# Reshaping a minibinder for a Chloroflexota transcriptional repressor

The target, a transcriptional repressor from Chloroflexota or possibly one domain of it: MHHYVKSSSELLRKRGYRLTPQRSMILNVIHEADAHLSIEQISERVQQQNPAVSLSTIYRTLELLKELGLVRENRLPGEPPRYERAPGKAHHHLICRGCHVIIHLDENLLGNLHEDLQQQYGFHGLTLDLVASGYCQACWQKRQSFPSAGESTAGMKSTSTPDES

The starting minibinder, 82 residues long: PSYSRLNSIFYRLFFQFFGEEAAGKSGRERRREEEELEEAFFEALREFRRLYRQFRSGEIRSAEEFERRMREYFRELLRRRR

Predicted complex (target, then binder):
Amino acid sequence: MHHYVKSSSELLRKRGYRLTPQRSMILNVIHEADAHLSIEQISERVQQQNPAVSLSTIYRTLELLKELGLVRENRLPGEPPRYERAPGKAHHHLICRGCHVIIHLDENLLGNLHEDLQQQYGFHGLTLDLVASGYCQACWQKRQSFPSAGESTAGMKSTSTPDES
Amino acid sequence: PSYSRLNSIFYRLFFQFFGEEAAGKSGRERRREEEELEEAFFEALREFRRLYRQFRSGEIRSAEEFERRMREYFRELLRRRR
């Protein structure tokens, strides 16, 4: 459902902007993906709905939505930028060095880190990208079958992602 | 029966009927047209929500039926707003 569109329109109007149908469509593409999208992926989805929208228009719209806090830009080293809705659902990761599985961390596990950093250091518009690497349970067990000191796996919580509905 | 698919149909139809026509117009004329387009957009969103509920309930059984009803609505909306 489009509940976020009306509230986003009100937010934009209070800041002197309007949520045009084109801006709404672009924002909706990002909301519906529930994922990080490249400019090319956004462009493909937008142009399926309105072929007249240029890449430059999409880029300018994304910059506006980012400045207004409705969209977040993520940039990984060596990769082009990607965009997601703001607030994002999860942008913190566990990466297994053995099998390379990526697990999205529940924001609750970080407690009040975001707020504490803003309060203690006076930063605003803070973006946190936490990436932790280690070994999932399966890969850790395989390492223990190698000739090494095998007690280091005690206390690993590689299955700490609770169900979210 | 994906919300995303029906949502894409909604936007595609909206731009087919109301197209983006602001380029090259004066600031005052452009603002007035943009306001009228925005009003049509939010009015059309209310109809999208109604048809989506009918899709969820089974009264509309396919995306093709959804598209047909949404297209008929846009045709009428455009006629009313000449």

The site joins the target's N-terminus (Met1, His2, Val5) to a stretch from Arg18 through Pro21, Ser24, Met25 and Asn28 to Glu32, with Gln49 and Asn50 alongside. The binder covers it with its first two helices. All structures and binding effects described here come from computation, not measurement.

Each candidate is built from and compared with the baseline, the best design so far.

## Leu45 to Val and Arg46 to Glu

In the binder's second helix, Leu45 rests against target His2, while Arg46 has no lasting partner. The candidate scores above the starting design and becomes the baseline.

Val45 makes no consistent contact, and Glu46 grazes target Lys6. A negative charge may suit that lysine better than a positive one, but the two changes are not tested separately.

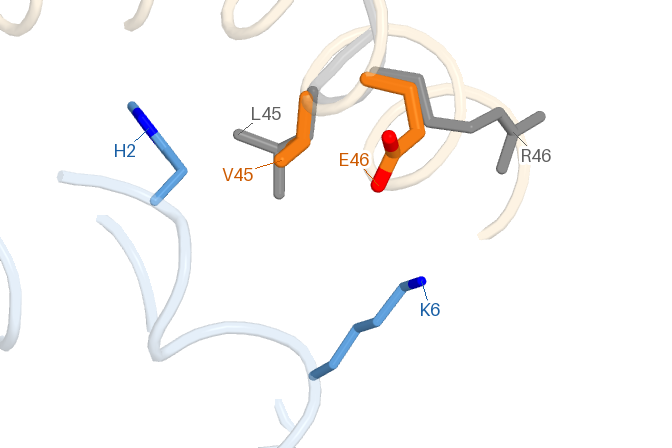
Leu45 to Val and Arg46 to Glu near target His2 and Lys6, with the old binder overlaid on the new pose (old side chains gray, new orange, target blue). These views use one predicted model apiece and draw its polar contacts as dashes; the text counts only contacts that most of the models share.

## Asn7 to Ser

Asn7, in the binder's first helix, hydrogen-bonds to target Glu32 in this baseline. With serine there, the candidate is a far better predicted binder, and the change is kept.

Ser7 bonds to target Asn28 instead. Its small side chain probably fits more easily while still satisfying a polar neighbor.

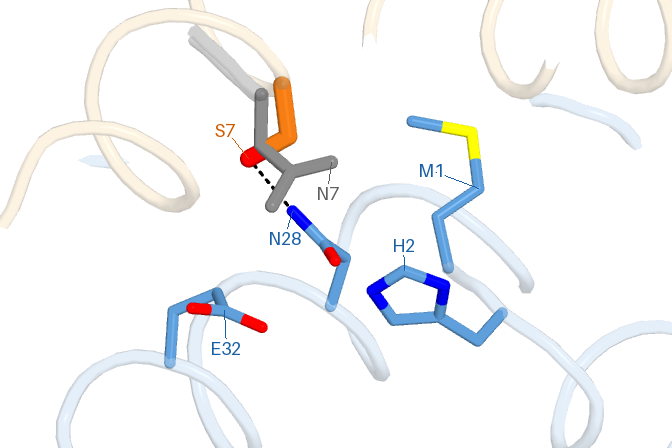
Asn7 to Ser, with target Met1, His2, Asn28 and Glu32.

## Tyr11 to Phe

One turn along, binder Tyr11 lies against target Ser24, Met25, Asn28 and Gln49, and hydrogen-bonds to the side chain and backbone of Ser24. Phenylalanine is strongly disfavored by the calculation, so the baseline stands.

The ring keeps those neighbors and adds target Met1, but the hydrogen bonds vanish. Since the residues differ only by a hydroxyl, those bonds likely matter greatly.

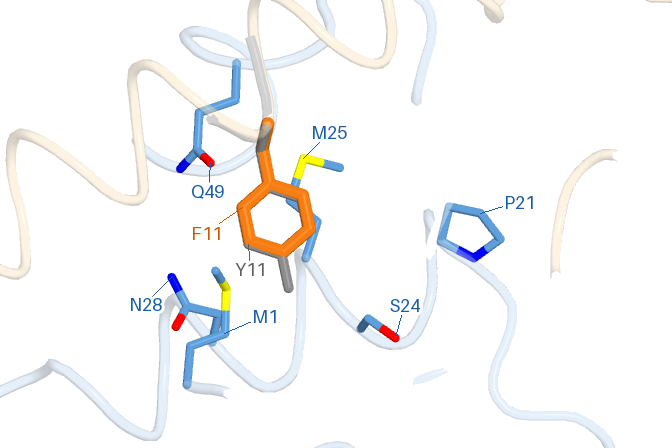
Tyr11 to Phe among target Ser24, Met25, Asn28 and Gln49.

## Ser7 to Ile, Phe10 to Ile and Tyr11 to Lys

Along the binder's first helix, Ser7 bonds to target Asn28, Tyr11 bonds to target Ser24, and Phe10 has no regular contact. This candidate scores far below the baseline and is dropped.

Its placement on the target is too uncertain to read contacts from. Losing both hydroxyls could be responsible, though no single change can be blamed from this result.

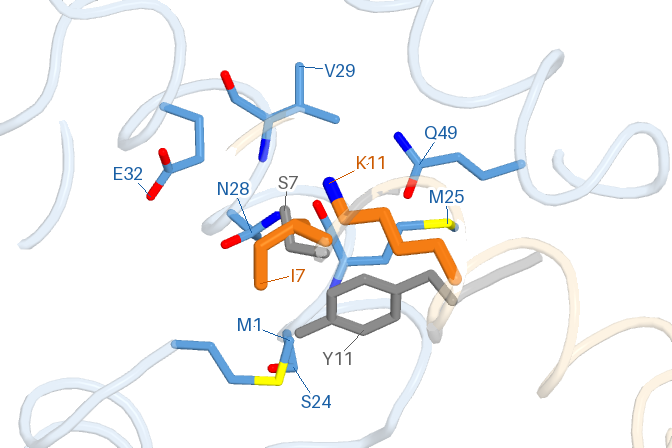
Ser7 to Ile and Tyr11 to Lys, overlaid on the baseline pose near target Ser24, Met25 and Asn28.

## Arg75 to Glu

Arg75 sits in the binder's third helix and does not engage the target. With glutamate, the candidate scores about level with the baseline and is not adopted.

Glu75 finds no partner either, so this charge reversal is probably too remote to matter.

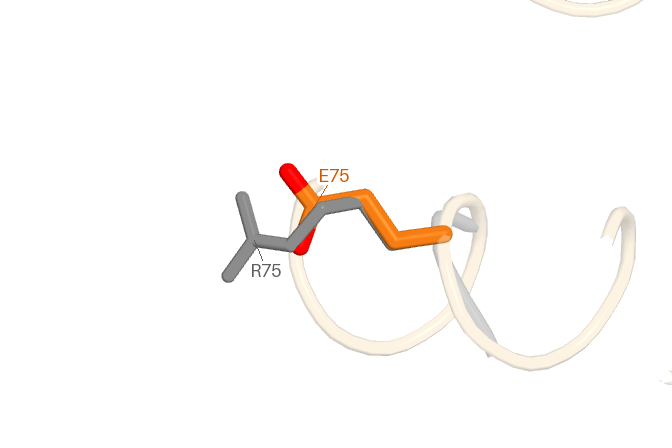
Arg75 to Glu, with no target residue close enough to draw.

## Glu20 to Asp, Glu21 to Arg and Phe41 to Leu

In a binder loop, Glu20 brushes target Asn50 and Ala52, while Glu21 has no stable contact. Phe41, in the second helix, covers target Pro21 and Ser24. Together the changes are predicted to destabilize the complex greatly, and are discarded.

Neither new loop residue holds the target, and Leu41 only skims target Leu19, Pro21 and Ser24. Lost aromatic packing is a plausible cause, although the loop changes may contribute.

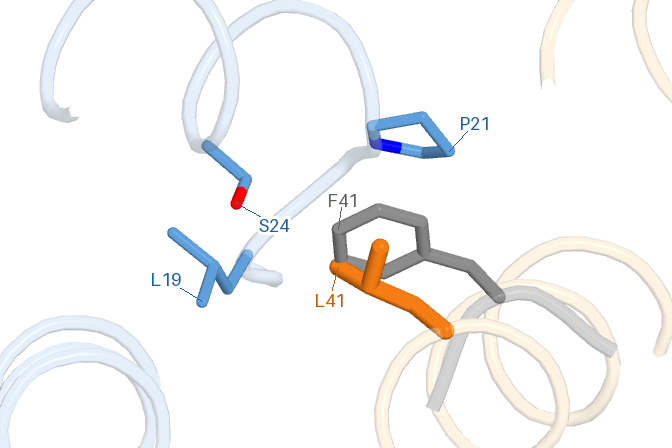
Phe41 to Leu beside target Leu19, Pro21 and Ser24.

## Phe10 to Ile

Binder Phe10, which has no persistent target contact, now changes alone. The candidate is far inferior by the score, and phenylalanine stays.

Ile10 just reaches target Met1, and binder Leu37 loses its contact with target Pro21. These shifts hardly explain so large an effect. The ring may help position the binder's helices in a way that β-branched isoleucine cannot.

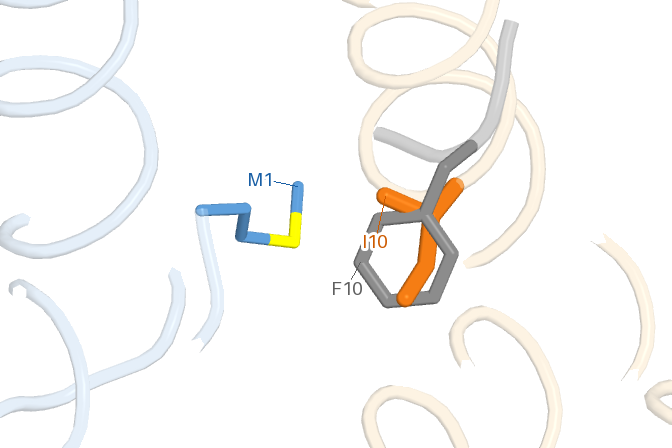
Phe10 to Ile near target Met1.

## Phe48 to Leu

Phe48, in the binder's second helix, leans on target Met1. Leucine is essentially neither favored nor disfavored by the calculation, leaving the baseline in place.

Leu48 meets target His2 and binder Tyr52 picks up Met1, while binder Tyr3 loses contacts with His2 and Glu32. The gains and losses may roughly cancel.

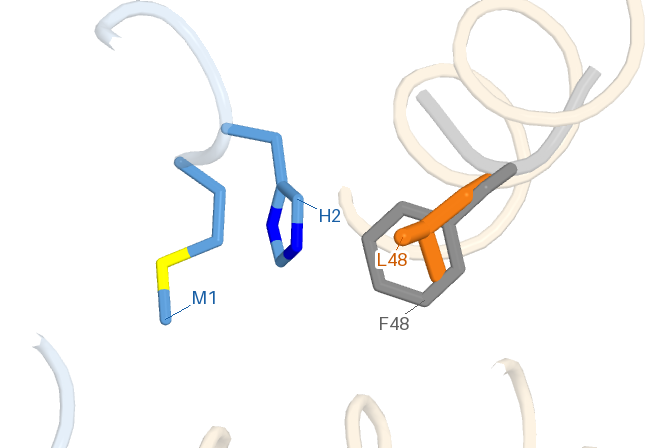
Phe48 to Leu, with target Met1 and His2.

## Tyr11 to Lys

Lysine alone now replaces binder Tyr11, which bonds to target Ser24 and nestles among Met25, Asn28 and Gln49. The result is a far poorer predicted binder and is set aside.

No reliable pose emerges, so this change is enough to reproduce what happened when positions 7 and 10 changed with it. A flexible, charged side chain presumably replaces neither the ring's packing nor its precisely held hydroxyl.

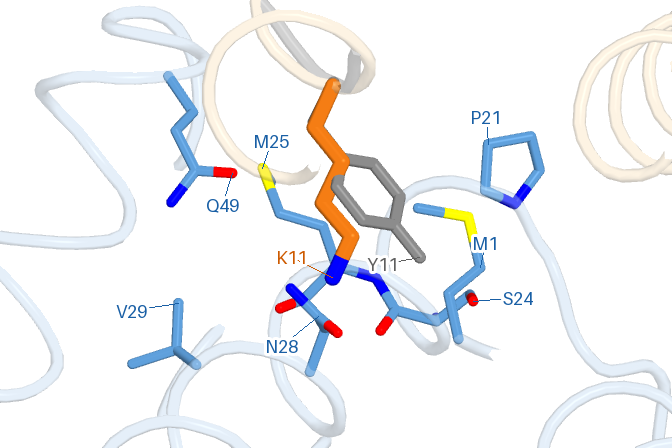
Tyr11 to Lys, overlaid on the baseline pose near target Ser24, Met25, Asn28 and Gln49.

## Glu38 to Leu, Phe41 to Tyr and Glu46 to Asn

In the binder's second helix, Glu38 forms a salt bridge with target Arg18 and touches Thr20. Phe41 covers target Pro21 and Ser24, and Glu46 now pairs with target Lys6. The calculation strongly disfavors the combination, which is not kept.

The modelled pose is too doubtful to give new contacts. Removing both salt bridges is a reasonable suspect, but their effect is entangled with the tyrosine's.

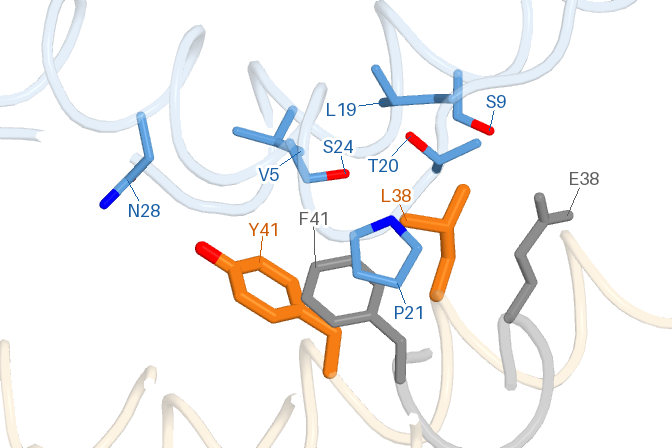
Glu38 to Leu and Phe41 to Tyr near target Leu19, Thr20, Pro21 and Ser24.

## Phe41 to Tyr

This change only adds a hydroxyl to the binder ring lying over target Pro21 and Ser24. The candidate scores below the baseline, so Phe41 remains.

Tyr41 keeps the packing and gains a hydrogen bond to Ser24. However, binder Tyr11 loses its bond to the Ser24 backbone, as does binder Tyr3 with target His2. The new hydroxyl may compete with Tyr11. The larger setback in the previous candidate probably also involves its glutamate changes.

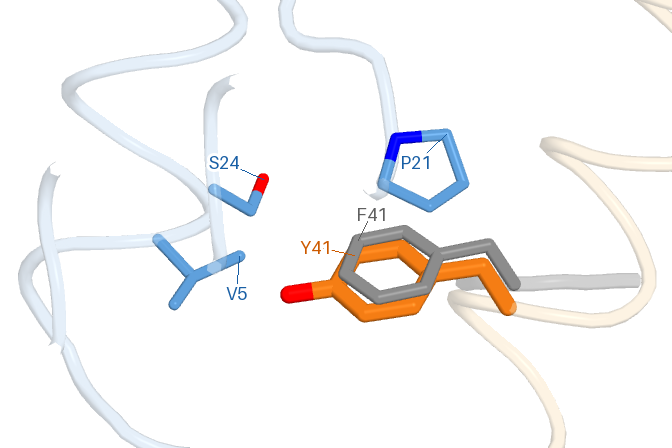
Phe41 to Tyr, with target Val5, Pro21 and Ser24.

## Pro1 to Ser, Ser8 to Ala and Arg49 to Asp

Binder Pro1 has no lasting contact, Ser8 in the first helix grazes target Gln49, and Arg49 in the second sits near the like-charged target Lys6. The changes are predicted to stabilize the complex, and all three enter the baseline.

Ser1 brushes target Glu32, and Ala8 settles against Gln49. Asp49 hydrogen-bonds to the backbone of target Met1 and His2, while binder Tyr3 gives up its His2 bond. Aspartate plausibly relieves repulsion and suits the exposed backbone donors at the start of a helix, and alanine generally favors helices, but individual contributions are unresolved.

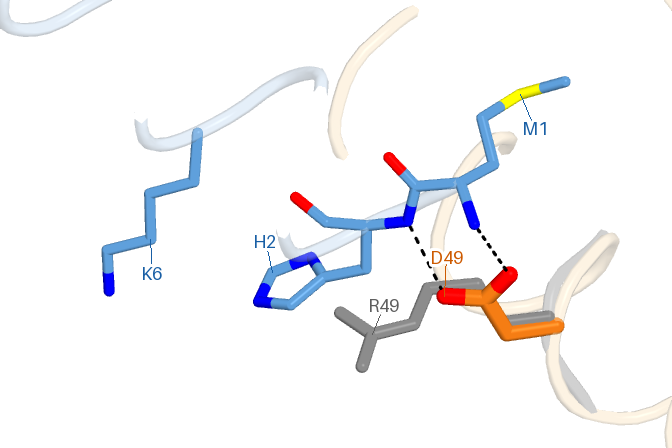
Arg49 to Asp beside target Met1, His2 and Lys6.

## Phe14 to Ile

Phe14, in the binder's first helix, rests on target Pro21. With isoleucine, the candidate is inferior by the score and is not carried forward.

Ile14 still meets Pro21, and binder Ala22 gains contacts with target Pro21 and Gln22, but binder Phe15 loses Pro21 and other packing slips. A flat aromatic face probably suits the proline ring better than a branched side chain does.

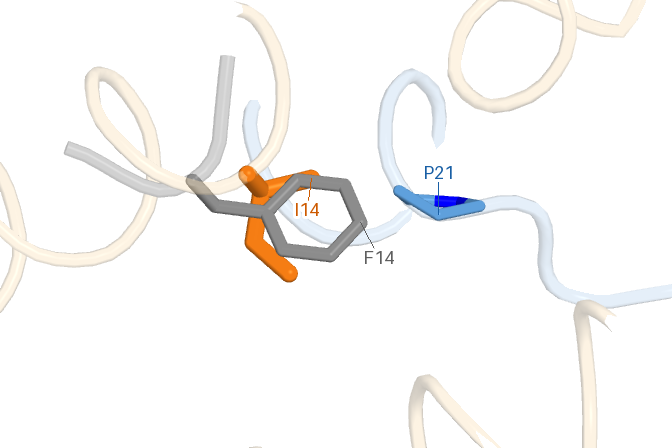
Phe14 to Ile at target Pro21.

## Glu34 to Gly

Glu34, in the binder's second helix, makes only glancing contact with target Arg18. Glycine gives a much poorer predicted binder, and the baseline holds.

Gly34 has no steady partner, and binder Ser4 loses contact with target Glu32. Contacts alone explain little here. Glycine may loosen the helix, and it also removes a charge that could attract Arg18 from a distance.

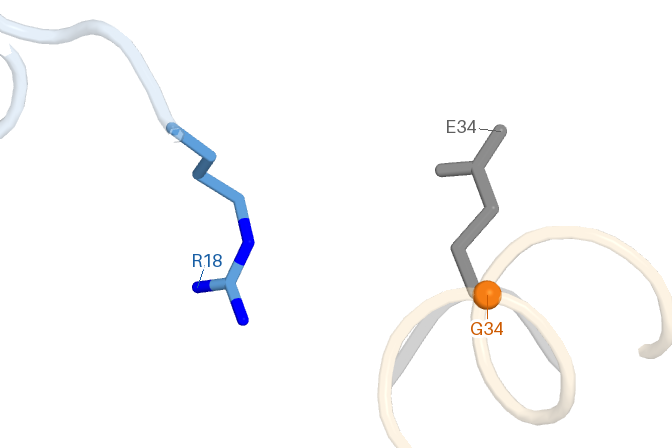
Glu34 to Gly near target Arg18.

## Glu34 to Arg and Phe42 to Glu

Binder Glu34, at the edge of target Arg18, now changes along with Phe42, which lies against target Val5 and Ser9. The candidate scores far below the baseline and is rejected.

The binder adopts a different pose, with Arg34 grazing target Glu63 and Glu42 forming a salt bridge to target Arg60. Repulsion from Arg18, a charge placed against Val5, or both may disfavor the original arrangement.

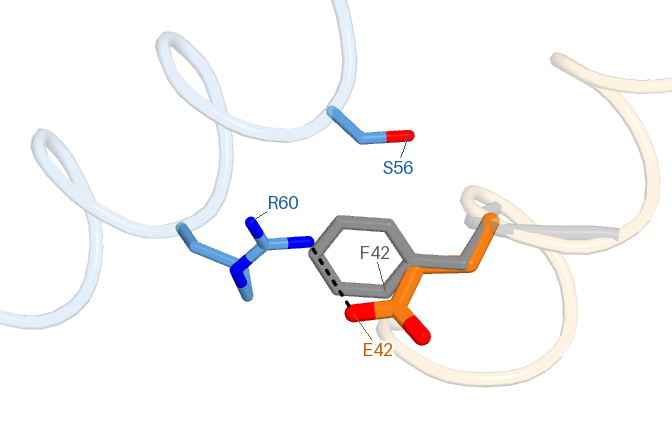
Phe42 to Glu near target Ser56 and Arg60, with the old binder overlaid on the new pose.

## The resulting design

The best design overall: SSYSRLSAIFYRLFFQFFGEEAAGKSGRERRREEEELEEAFFEAVEEFDRLYRQFRSGEIRSAEEFERRMREYFRELLRRRR

It carries Pro1 to Ser, Asn7 to Ser, Ser8 to Ala, Leu45 to Val, Arg46 to Glu and Arg49 to Asp. It is a far better predicted binder than the start, with a confidently modelled interface.

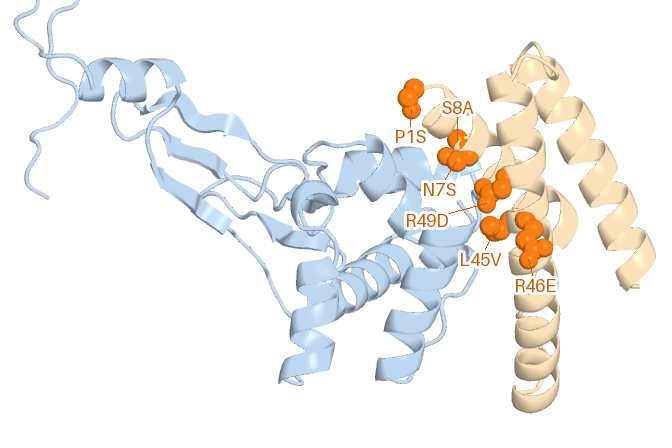
The whole final complex, with the target pale blue, the binder pale orange and side chains that differ from the start as orange spheres.

## What this target wants from a binder

The predictions favor tyrosine at binder position 11, bonding to target Ser24, and a small serine at 7 facing target Asn28. Binder Phe14, Phe15, Leu37 and Phe41 enclose target Pro21, with phenylalanine preferred over isoleucine at 14 and over tyrosine at 41. Nonpolar binder residues at 10, 42, 45 and 48 cover the target's N-terminal segment; position 48 tolerates leucine, whereas 10 strongly prefers its ring to isoleucine.

Around this core, the favored designs carry acids: binder Glu34 and Glu38 toward target Arg18, and Glu46 and Asp49 toward the target's N-terminus, though only position 34 is tested alone. The predictions argue against removing Tyr11's hydroxyl, adding a rival one at 41, putting glycine at 34, or replacing interface aromatics with charged side chains.